# Nanobody designs against a HEAT repeat protein from Chromobacterium vaccinii

The target was a HEAT repeat domain-containing protein from the bacterium Chromobacterium vaccinii; the sequence used may be one domain of it. HEAT repeats are paired helices that stack into an extended scaffold. The binder was a nanobody of 125 residues. Structures and outcomes alike were computed, and no experiment stands behind any of them.

Target sequence: MQFLPEENYSKEEAKVISKSDDKLLICKMLTSLSNIDDFEWTQSFLLTHIGDEDLDINRCAIYGLAGVARNFGKIDKMKFQQAVLDIPAKHAEELEGVIQDALDDFAIYTQHGRLG

Starting binder sequence: QVQLQESGGGLVQAGGSLRLSCAASGRTDSIDAMGWFRQAPGKEREFVAAIFFRLGVTKYVDSVKGRFTISRDNSKNTVYLEMNSLKPEDTAVYYCGAALSFYVRWYKPSRYDYWGQGTQVTVSS

Folding the sequences together gives this model.
Amino acid sequence: MQFLPEENYSKEEAKVISKSDDKLLICKMLTSLSNIDDFEWTQSFLLTHIGDEDLDINRCAIYGLAGVARNFGKIDKMKFQQAVLDIPAKHAEELEGVIQDALDDFAIYTQHGRLG
Amino acid sequence: QVQLQESGGGLVQAGGSLRLSCAASGRTDSIDAMGWFRQAPGKEREFVAAIFFRLGVTKYVDSVKGRFTISRDNSKNTVYLEMNSLKPEDTAVYYCGAALSFYVRWYKPSRYDYWGQGTQVTVSS
């Protein structure tokens, strides 16, 4: 498996990288994944990583979803909220700020006028 | 300006059942979630269960999973806690809390903006 320093990953590369032992590479992939021109796939893939036992993987998936909102102008806010409620309690304190920042980004980039 | 009133507490034998109710009044359309907490003498208030209104998600402390069920009657602004297979260690004052905003740490009492007065549950052996 190969990847580029410019963070242009394919769906196949993302799947392989996500199963690797290289946390730094996984995070680089997750935070740049919104460059893939497939909103549904990219959002779904990132959402599956929010519940990760690794704090850094979890954080990077949230950053990636903020990127989805920015690049596509849309995000499923309710799916995001449902996913973060499953974050392990030991990580929720550390991630609360990142989660709130992402919710703020969603409001900025998607033109949502209310919570659903 | 949300008021919460718990009811349904009482004395019950181990293995028995109780249903607690929490009626919300006032500006209830702003509530995002409601939860049940309990406090035994000499202990801190601990999380029991929560329900997120918009999301429809329910959460439970592990010690009550499979025994307790939280539910909502939207038409009456009332949340229930169905308690089955009660144990002496469930003995506590049960408090209902309401949160106006989404918070990922739903198990923390500090995340709830309004509280009821509490209702006593006593489980005898």
């Amino acid at each position: 498996m190969q990847f580029l320093p410019e963070e242009n990953y394919s769906k196949e590369e993302a799947k392989v990288i996500s199963k690797s032992d290289d946390k730094l590479l996984i995070c680089k992939m997750l935070t740049s994944l919104s460059n893939i021109d497939d909103f549904e796939w990219t959002q779904s893939f990132l959402l599956t990583h929010i519940g990760d036992e690794d704090l850094d993987i979890n954080r990077c998936a949230i950053y990636g979803l903020a990127g989805v909102a920015r690049n596509f102008g849309k995000i499923d806010k309710m799916k995001f909220q449902q996913a973060v409620l499953d974050i392990p309690a030991k990580h929720a304190e550390e991630l609360e700020g990142v989660i709130q920042d992402a919710l703020d980004d969603f409001a900025i980039y998607t033109q949502h006028g209310r919570l659903g | 300006q949300v008021q919460l009133q718990e009811s349904g507490g009482g004395l019950v034998q181990a293995g028995g059942s109780l249903r607690l109710s929490c009626a919300a009044s006032g500006r209830t359309d702003s509530i995002d979630a409601m939860g049940w907490f309990r406090q035994a003498p000499g202990k801190e208030r601990e999380f029991v269960a929560a329900i997120f209104f918009r999301l429809g998600v329910t959460k439970y402390v592990d010690s009550v999973k499979g025994r307790f069920t939280i539910s909502r009657d939207n038409s009456k602004n009332t949340v229930y806690l169905e308690m089955n297979s009660l144990k002496p260690e469930d003995t506590a004052v049960y408090y209902c809390g309401a949160a106006l905003s989404f918070y990922v740490r739903w198990y923390k009492p500090s995340r709830y903006d309004y509280w009821g007065q509490g209702t006593q549950v006593t489980v005898s052996s």

## The site and the starting loops

The site lay on target helices. Leu85, Val84, Ala89, Ala92, Ile99 and Leu103 offered greasy surface, Asp86, Glu93 and Glu96 brought negative charge, and Lys77 was a positive residue near the edge. Numbering runs sequentially along each chain.

Two binder loops did the work. In CDR2, Phe52, Val57 and Lys59 met target Leu85, Lys59 also paired with Asp86, and Leu55 sat on Met78 and Gln81. In CDR3, Phe102 and Val104 covered the greasy helices, while Arg105 and Arg111 both formed salt bridges with Glu96. Each variant below was compared with the working design, meaning the best one so far.

## The acidic patch and the CDR2 rim

With Arg105 to Leu introduced, the predicted affinity of the binder for the target rose. Arg105, in CDR3, had packed against target Ala92, Glu93 and Glu96 and bridged to Glu96. Leu105 kept the packing but lost the salt bridge, while binder Lys108 gained one with Glu93. Arg111 already offered Glu96 a positive partner, so the charge at 105 was perhaps dispensable. The substitution was carried forward.

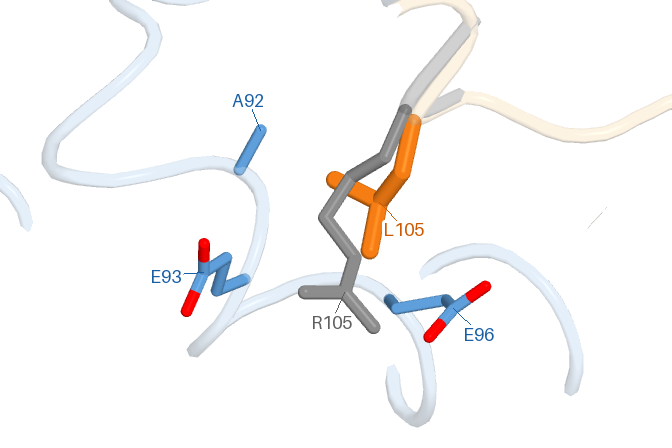
Close-up of Arg105 to Leu with target residues Ala92, Glu93 and Glu96; the old side chain is gray, the new one orange and the target's residues blue. Here and below, any dashes link polar atoms that lie close in one sampled model; the discussion ignores those that don't recur across predictions.

Once Leu55 to Phe was introduced, the binder became a weaker one by prediction. Leu55, in CDR2, had rested on target Met78 and Gln81. Phe55 kept both and added Gln82 and Leu85, so the contacts do not explain the loss. Leu55 stayed.

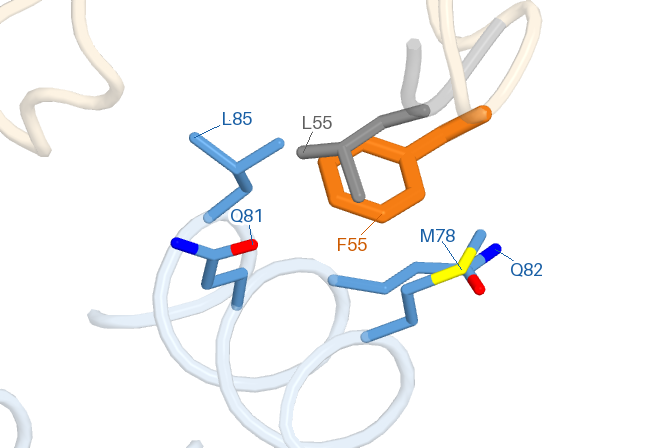
Close-up of Leu55 to Phe with target residues Met78, Gln81, Gln82 and Leu85.

With Ser101 to Arg in place, the binder was predicted to outbind the working design. Neither Ser101 nor Arg101, in CDR3, held a steady contact with the target, so the contacts leave the gain unexplained. A general attraction between the added positive charge and the acidic target surface is possible, but only a guess. Arg101 joined the working design.

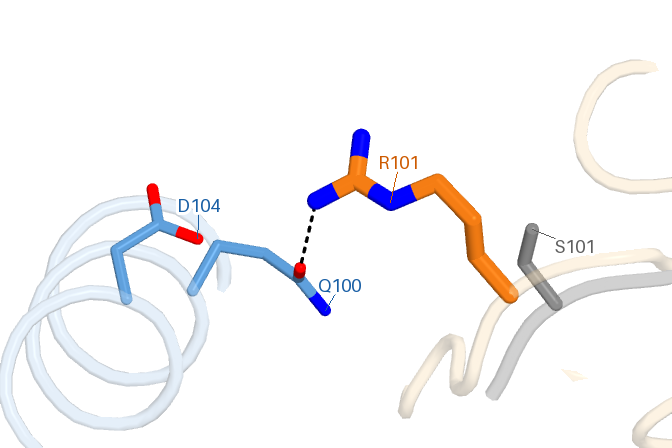
Close-up of Ser101 to Arg with target residues Gln100 and Asp104.

Val57 to Thr was predicted to be neutral for binding. Val57, in CDR2, had packed on target Leu85. Thr57 held that contact and added a hydrogen bond to Gln82. The similar size of the two side chains probably let the packing survive, but the extra bond brought no clear gain. Val57 was kept for the time being.

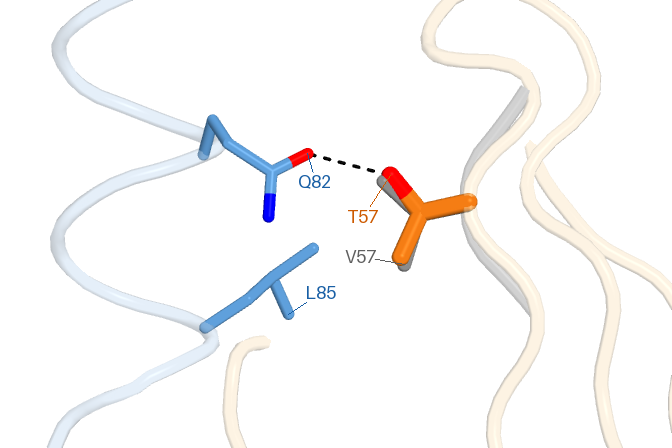
Close-up of Val57 to Thr with target residues Gln82 and Leu85.

## The greasy pocket under position 102

With Phe102 to Ile introduced, the predicted affinity fell sharply. Phe102, in CDR3, had packed on target Gln81, Val84, Leu85 and Leu103; Ile102 held no steady contact. Binder Tyr103 picked up target Leu103, but Val104 lost Leu85 and Leu105 lost Glu96. The smaller side chain, without a ring, probably could not fill the same space. Phe102 stayed.

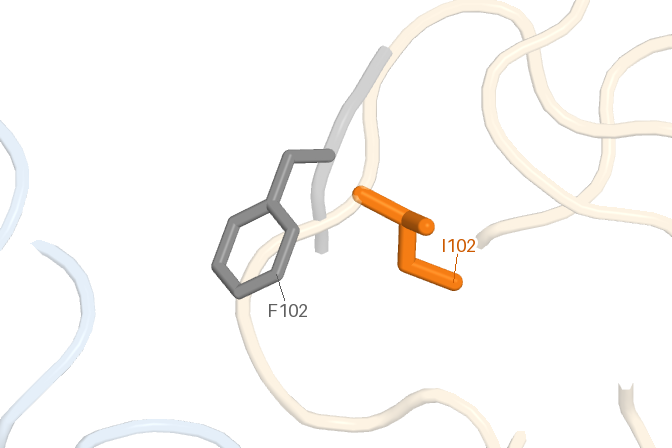
Close-up of Phe102 to Ile, with the old binder laid onto the new pose and no target residue near enough to be drawn.

Once Phe102 to Ser was introduced, the binder became a far weaker one by prediction. The model no longer placed it reliably on the target, so there were no new contacts to interpret. A small polar side chain is a poor substitute for a large greasy one, which probably contributed. The substitution was dropped.

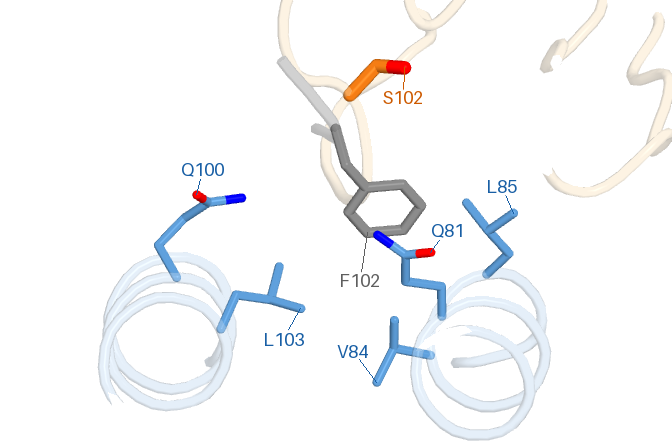
Close-up of Phe102 to Ser, laid onto the earlier design's pose, with target residues Gln81, Val84, Leu85, Gln100 and Leu103.

With Phe102 to Leu in place, the binder was predicted to underperform the working design by a wide margin. Leu102 lost all four of the contacts Phe102 had made. Elsewhere, Lys59 lost its salt bridge with target Asp86 and Val104 lost Leu85, while Leu55 gained Gln82 and binder Tyr103 gained target Leu103. Leucine is greasy too, so greasiness alone was apparently not enough here. Phe102 was retained.

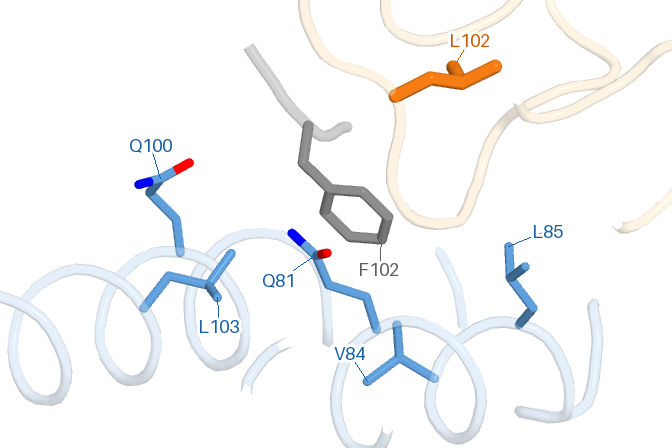
Close-up of Phe102 to Leu with target residues Gln81, Val84, Leu85, Gln100 and Leu103.

Phe52 to Trp together with Phe102 to Trp was predicted to be strongly unfavorable for binding. Trp52, in CDR2, still packed on target Leu85. Trp102 kept every contact of Phe102 and added Ile99, while Val104 lost Leu85. That one lost contact hardly accounts for so large a drop, and the pair cannot be split to assign blame. Neither change was kept.

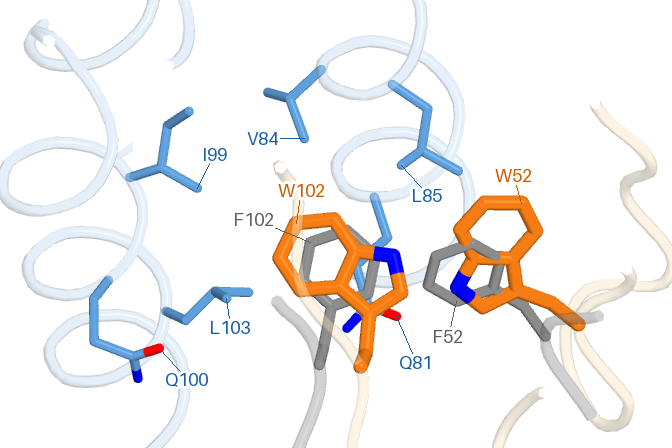
Close-up of Phe52 to Trp and Phe102 to Trp with target residues Gln81, Val84, Leu85, Ile99, Gln100 and Leu103.

## The middle of CDR3 and the edge of CDR2

With Tyr103 to Phe introduced, the predicted affinity held steady. Tyr103, in CDR3, had only brushed target Leu85 and Glu96, and Phe103 touched Leu85 just as lightly. Binder Arg54 gained a hydrogen bond to Gln81. The two side chains differ by one hydroxyl, which seems to have mattered little. Tyr103 stayed for now.

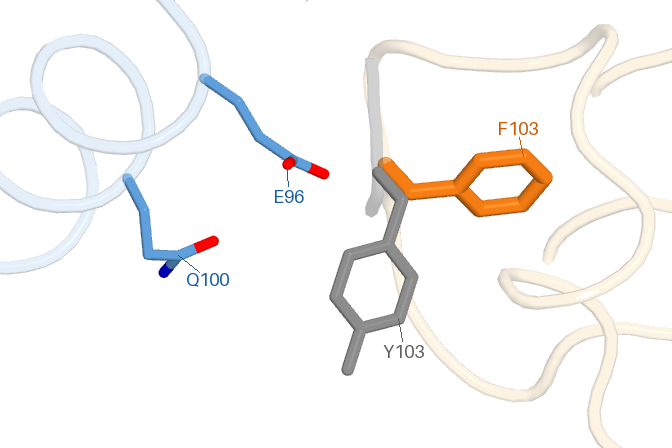
Close-up of Tyr103 to Phe with target residues Glu96 and Gln100.

Once Arg54 to Ser was introduced, the binder became neither tighter nor weaker by prediction. Arg54, in CDR2, had sat close to target Lys77, which carries the same charge. Ser54 removed that clash of charges but made only a faint contact with Met78, and Val104 lost Leu85. Relief and loss may have offset each other. Arg54 was kept.

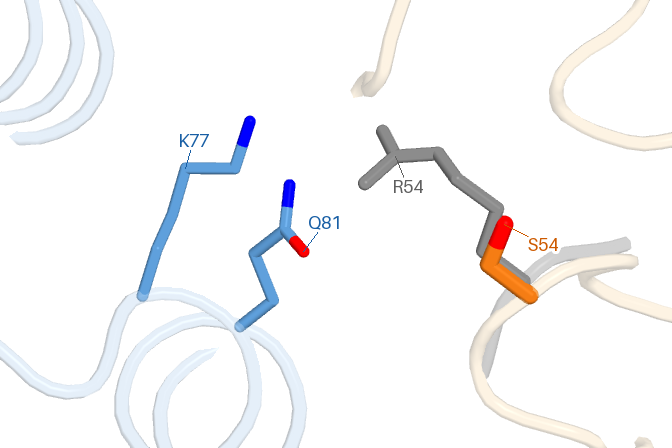
Close-up of Arg54 to Ser with target residues Lys77 and Gln81.

With Val104 to Met in place, the binder was predicted to underperform the working design. Val104, in CDR3, had packed on target Val84, Leu85, Glu96 and Ile99. Met104 kept Glu96 and Ile99 and gained Ala92, but lost Val84 and Leu85. The longer side chain probably suited this greasy spot less well. Val104 stayed.

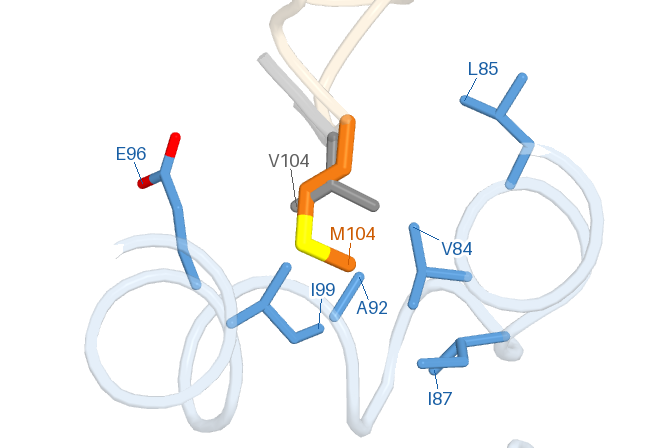
Close-up of Val104 to Met with target residues Val84, Leu85, Ile87, Ala92, Glu96 and Ile99.

Val57 to Thr together with Tyr103 to Ser was predicted to be favorable for binding. Thr57 again packed on target Leu85 and hydrogen-bonded to Gln82. Ser103 replaced a light touch with a hydrogen bond to Glu96, and the backbone of Val104 gained another to the same residue, though its side chain lost Leu85. Thr57 alone had been neutral, so the gain probably came from Ser103 or from the pairing; Ser103 was never tried alone. Both substitutions were carried forward.

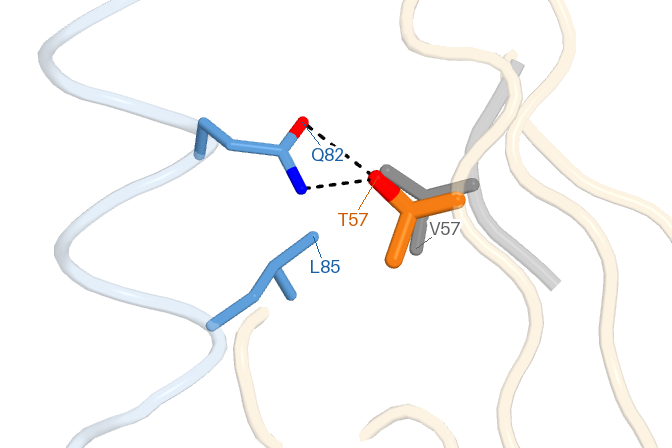
Close-up of Val57 to Thr, from the variant that also carried Tyr103 to Ser, with target residues Gln82 and Leu85.

## The Asp86 anchor and the Glu93 side

With Lys59 to Arg introduced, the predicted affinity held steady. Lys59, in CDR2, had bonded to the backbone of target Leu85, packed on that residue and bridged to Asp86. Arg59 kept the hydrogen bond and the salt bridge but lost the packing. Both side chains are positive, which is probably why they were interchangeable. Lys59 stayed.

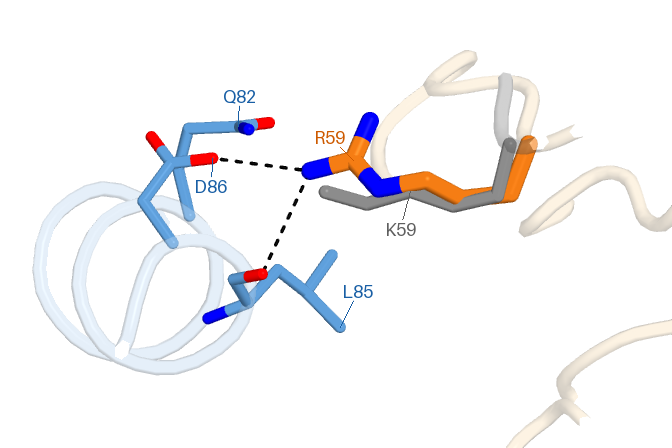
Close-up of Lys59 to Arg with target residues Gln82, Leu85 and Asp86.

Once Trp106 to Tyr was introduced, the binder became neither tighter nor weaker by prediction. Trp106, in CDR3, had touched target Leu85 only lightly, whereas Tyr106 packed on it. Both are aromatic, and the fuller contact made no visible difference. Trp106 was kept.

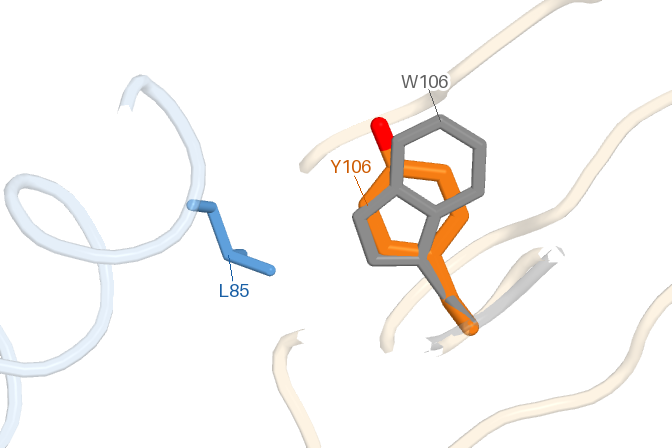
Close-up of Trp106 to Tyr with target residue Leu85.

With Lys59 to Arg and Leu105 to Tyr in place, the binder was predicted to fall far short of the working design. Arg59 behaved as it had alone, when it was neutral, so suspicion falls on Tyr105 or on the combination. Tyr105 bonded to the backbone of target Glu93 and kept Glu93 and Glu96, but lost Ala92. Binder Tyr107 gained contacts with Glu93, while Val104 lost Ile99 and Lys108 lost its packing on Glu93. The bulkier, more polar tyrosine may have fitted less well. Neither change was kept.

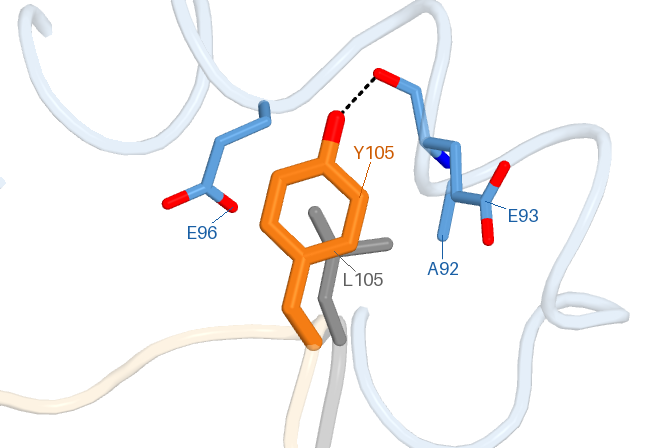
Close-up of Leu105 to Tyr, from the variant that also carried Lys59 to Arg, with target residues Ala92, Glu93 and Glu96.

Leu55 to Pro together with Val104 to Lys was predicted to be strongly unfavorable for binding. Pro55 kept target Met78 but exchanged Gln81 for Gln82. Lys104 bonded to the backbone of Val84, Leu85 and Ile87, yet lost its packing on Glu96, and Lys59 lost its salt bridge with Asp86. A charged side chain among greasy residues is a likely cost, but the two effects cannot be separated. Both were dropped.

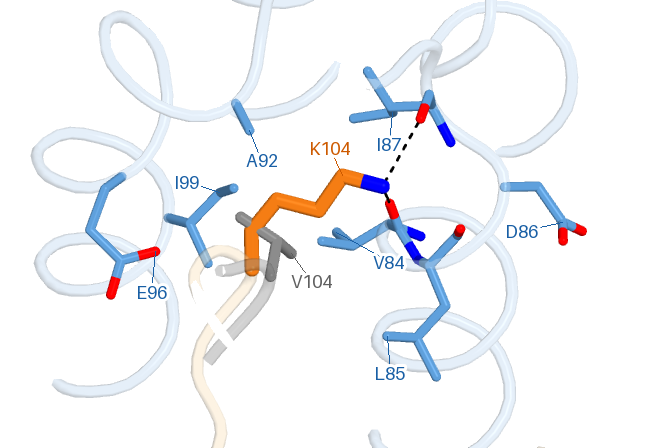
Close-up of Val104 to Lys, from the variant that also carried Leu55 to Pro, with target residues Val84, Leu85, Asp86, Ile87, Ala92, Glu96 and Ile99.

## Back to position 102, and the Ala89 edge

With Phe102 to Ala introduced, the predicted affinity fell sharply. In the working design, Phe102 packed on target Gln81, Val84, Leu85 and Leu103, and its backbone bonded to Gln100. Ala102 held none of these, and the backbone of Val104 lost its bond to Glu96. Alanine is probably too small to fill the space. Phe102 stayed.

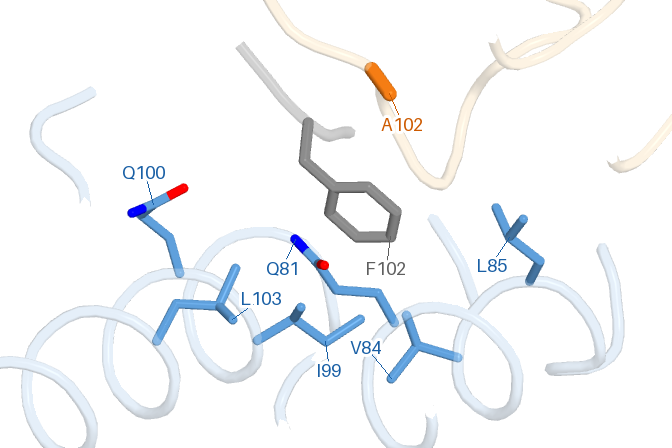
Close-up of Phe102 to Ala with target residues Gln81, Val84, Leu85, Ile99, Gln100 and Leu103.

Once Tyr107 to Leu was introduced, the binder became neither tighter nor weaker by prediction. Tyr107, in CDR3, had lightly touched target Ala89, Ala92 and Glu93; Leu107 kept only a faint contact with Ala89. So little contact was at stake that the even result is unsurprising. Tyr107 was kept.

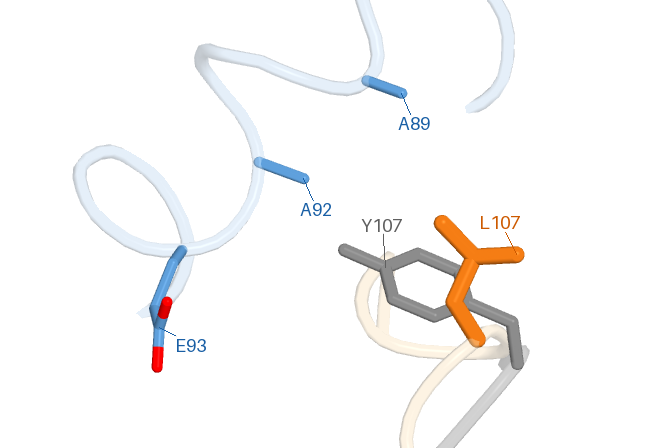
Close-up of Tyr107 to Leu with target residues Ala89, Ala92 and Glu93.

## The overall best design

The best design carried Val57 to Thr, Ser101 to Arg, Tyr103 to Ser and Arg105 to Leu, and was predicted to bind far better than the starting nanobody.

Final binder sequence: QVQLQESGGGLVQAGGSLRLSCAASGRTDSIDAMGWFRQAPGKEREFVAAIFFRLGTTKYVDSVKGRFTISRDNSKNTVYLEMNSLKPEDTAVYYCGAALRFSVLWYKPSRYDYWGQGTQVTVSS

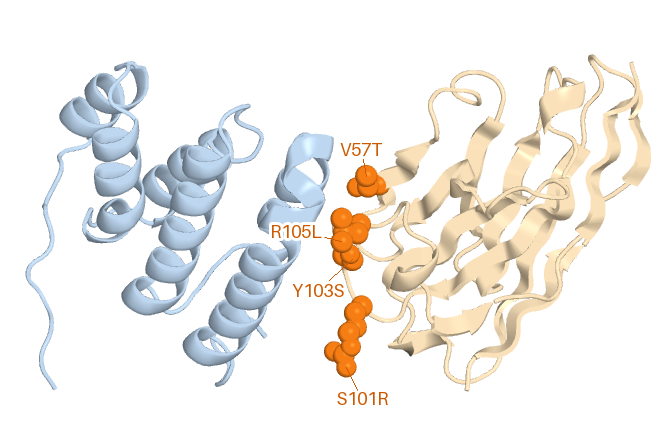
The whole final complex, with the target in pale blue, the binder in pale orange and the side chains that differ from the start as orange spheres.

## What this target wants from a binder

The predictions favored a greasy core in CDR3 with polar and charged partners around it. Position 102 mattered most: phenylalanine was preferred, and isoleucine, leucine, alanine and serine all brought large predicted losses. Tryptophan is doubtful there, having been tried only alongside a change at 52. At 104, valine did better than methionine, and lysine fared badly in a paired variant.

At 105, leucine was favored over arginine against Ala92, Glu93 and Glu96, and tyrosine looked risky, though it too was tested in a pair. Serine at 103 is a promising partner for Glu96, with its credit shared with Thr57. Arginine at 101 helped for reasons the contacts do not show.

In CDR2, a positive side chain at 59 suited Asp86, with lysine and arginine equivalent. Leucine at 55 is worth keeping: phenylalanine was worse, and proline appeared only in a failing pair. Positions 54, 106 and 107 tolerated the single changes tried, so they offer room to adjust other properties. Above all, the predictions advise against shrinking Phe102 and against judging a substitution by its number of contacts, since Phe55 gained contacts and still lost ground.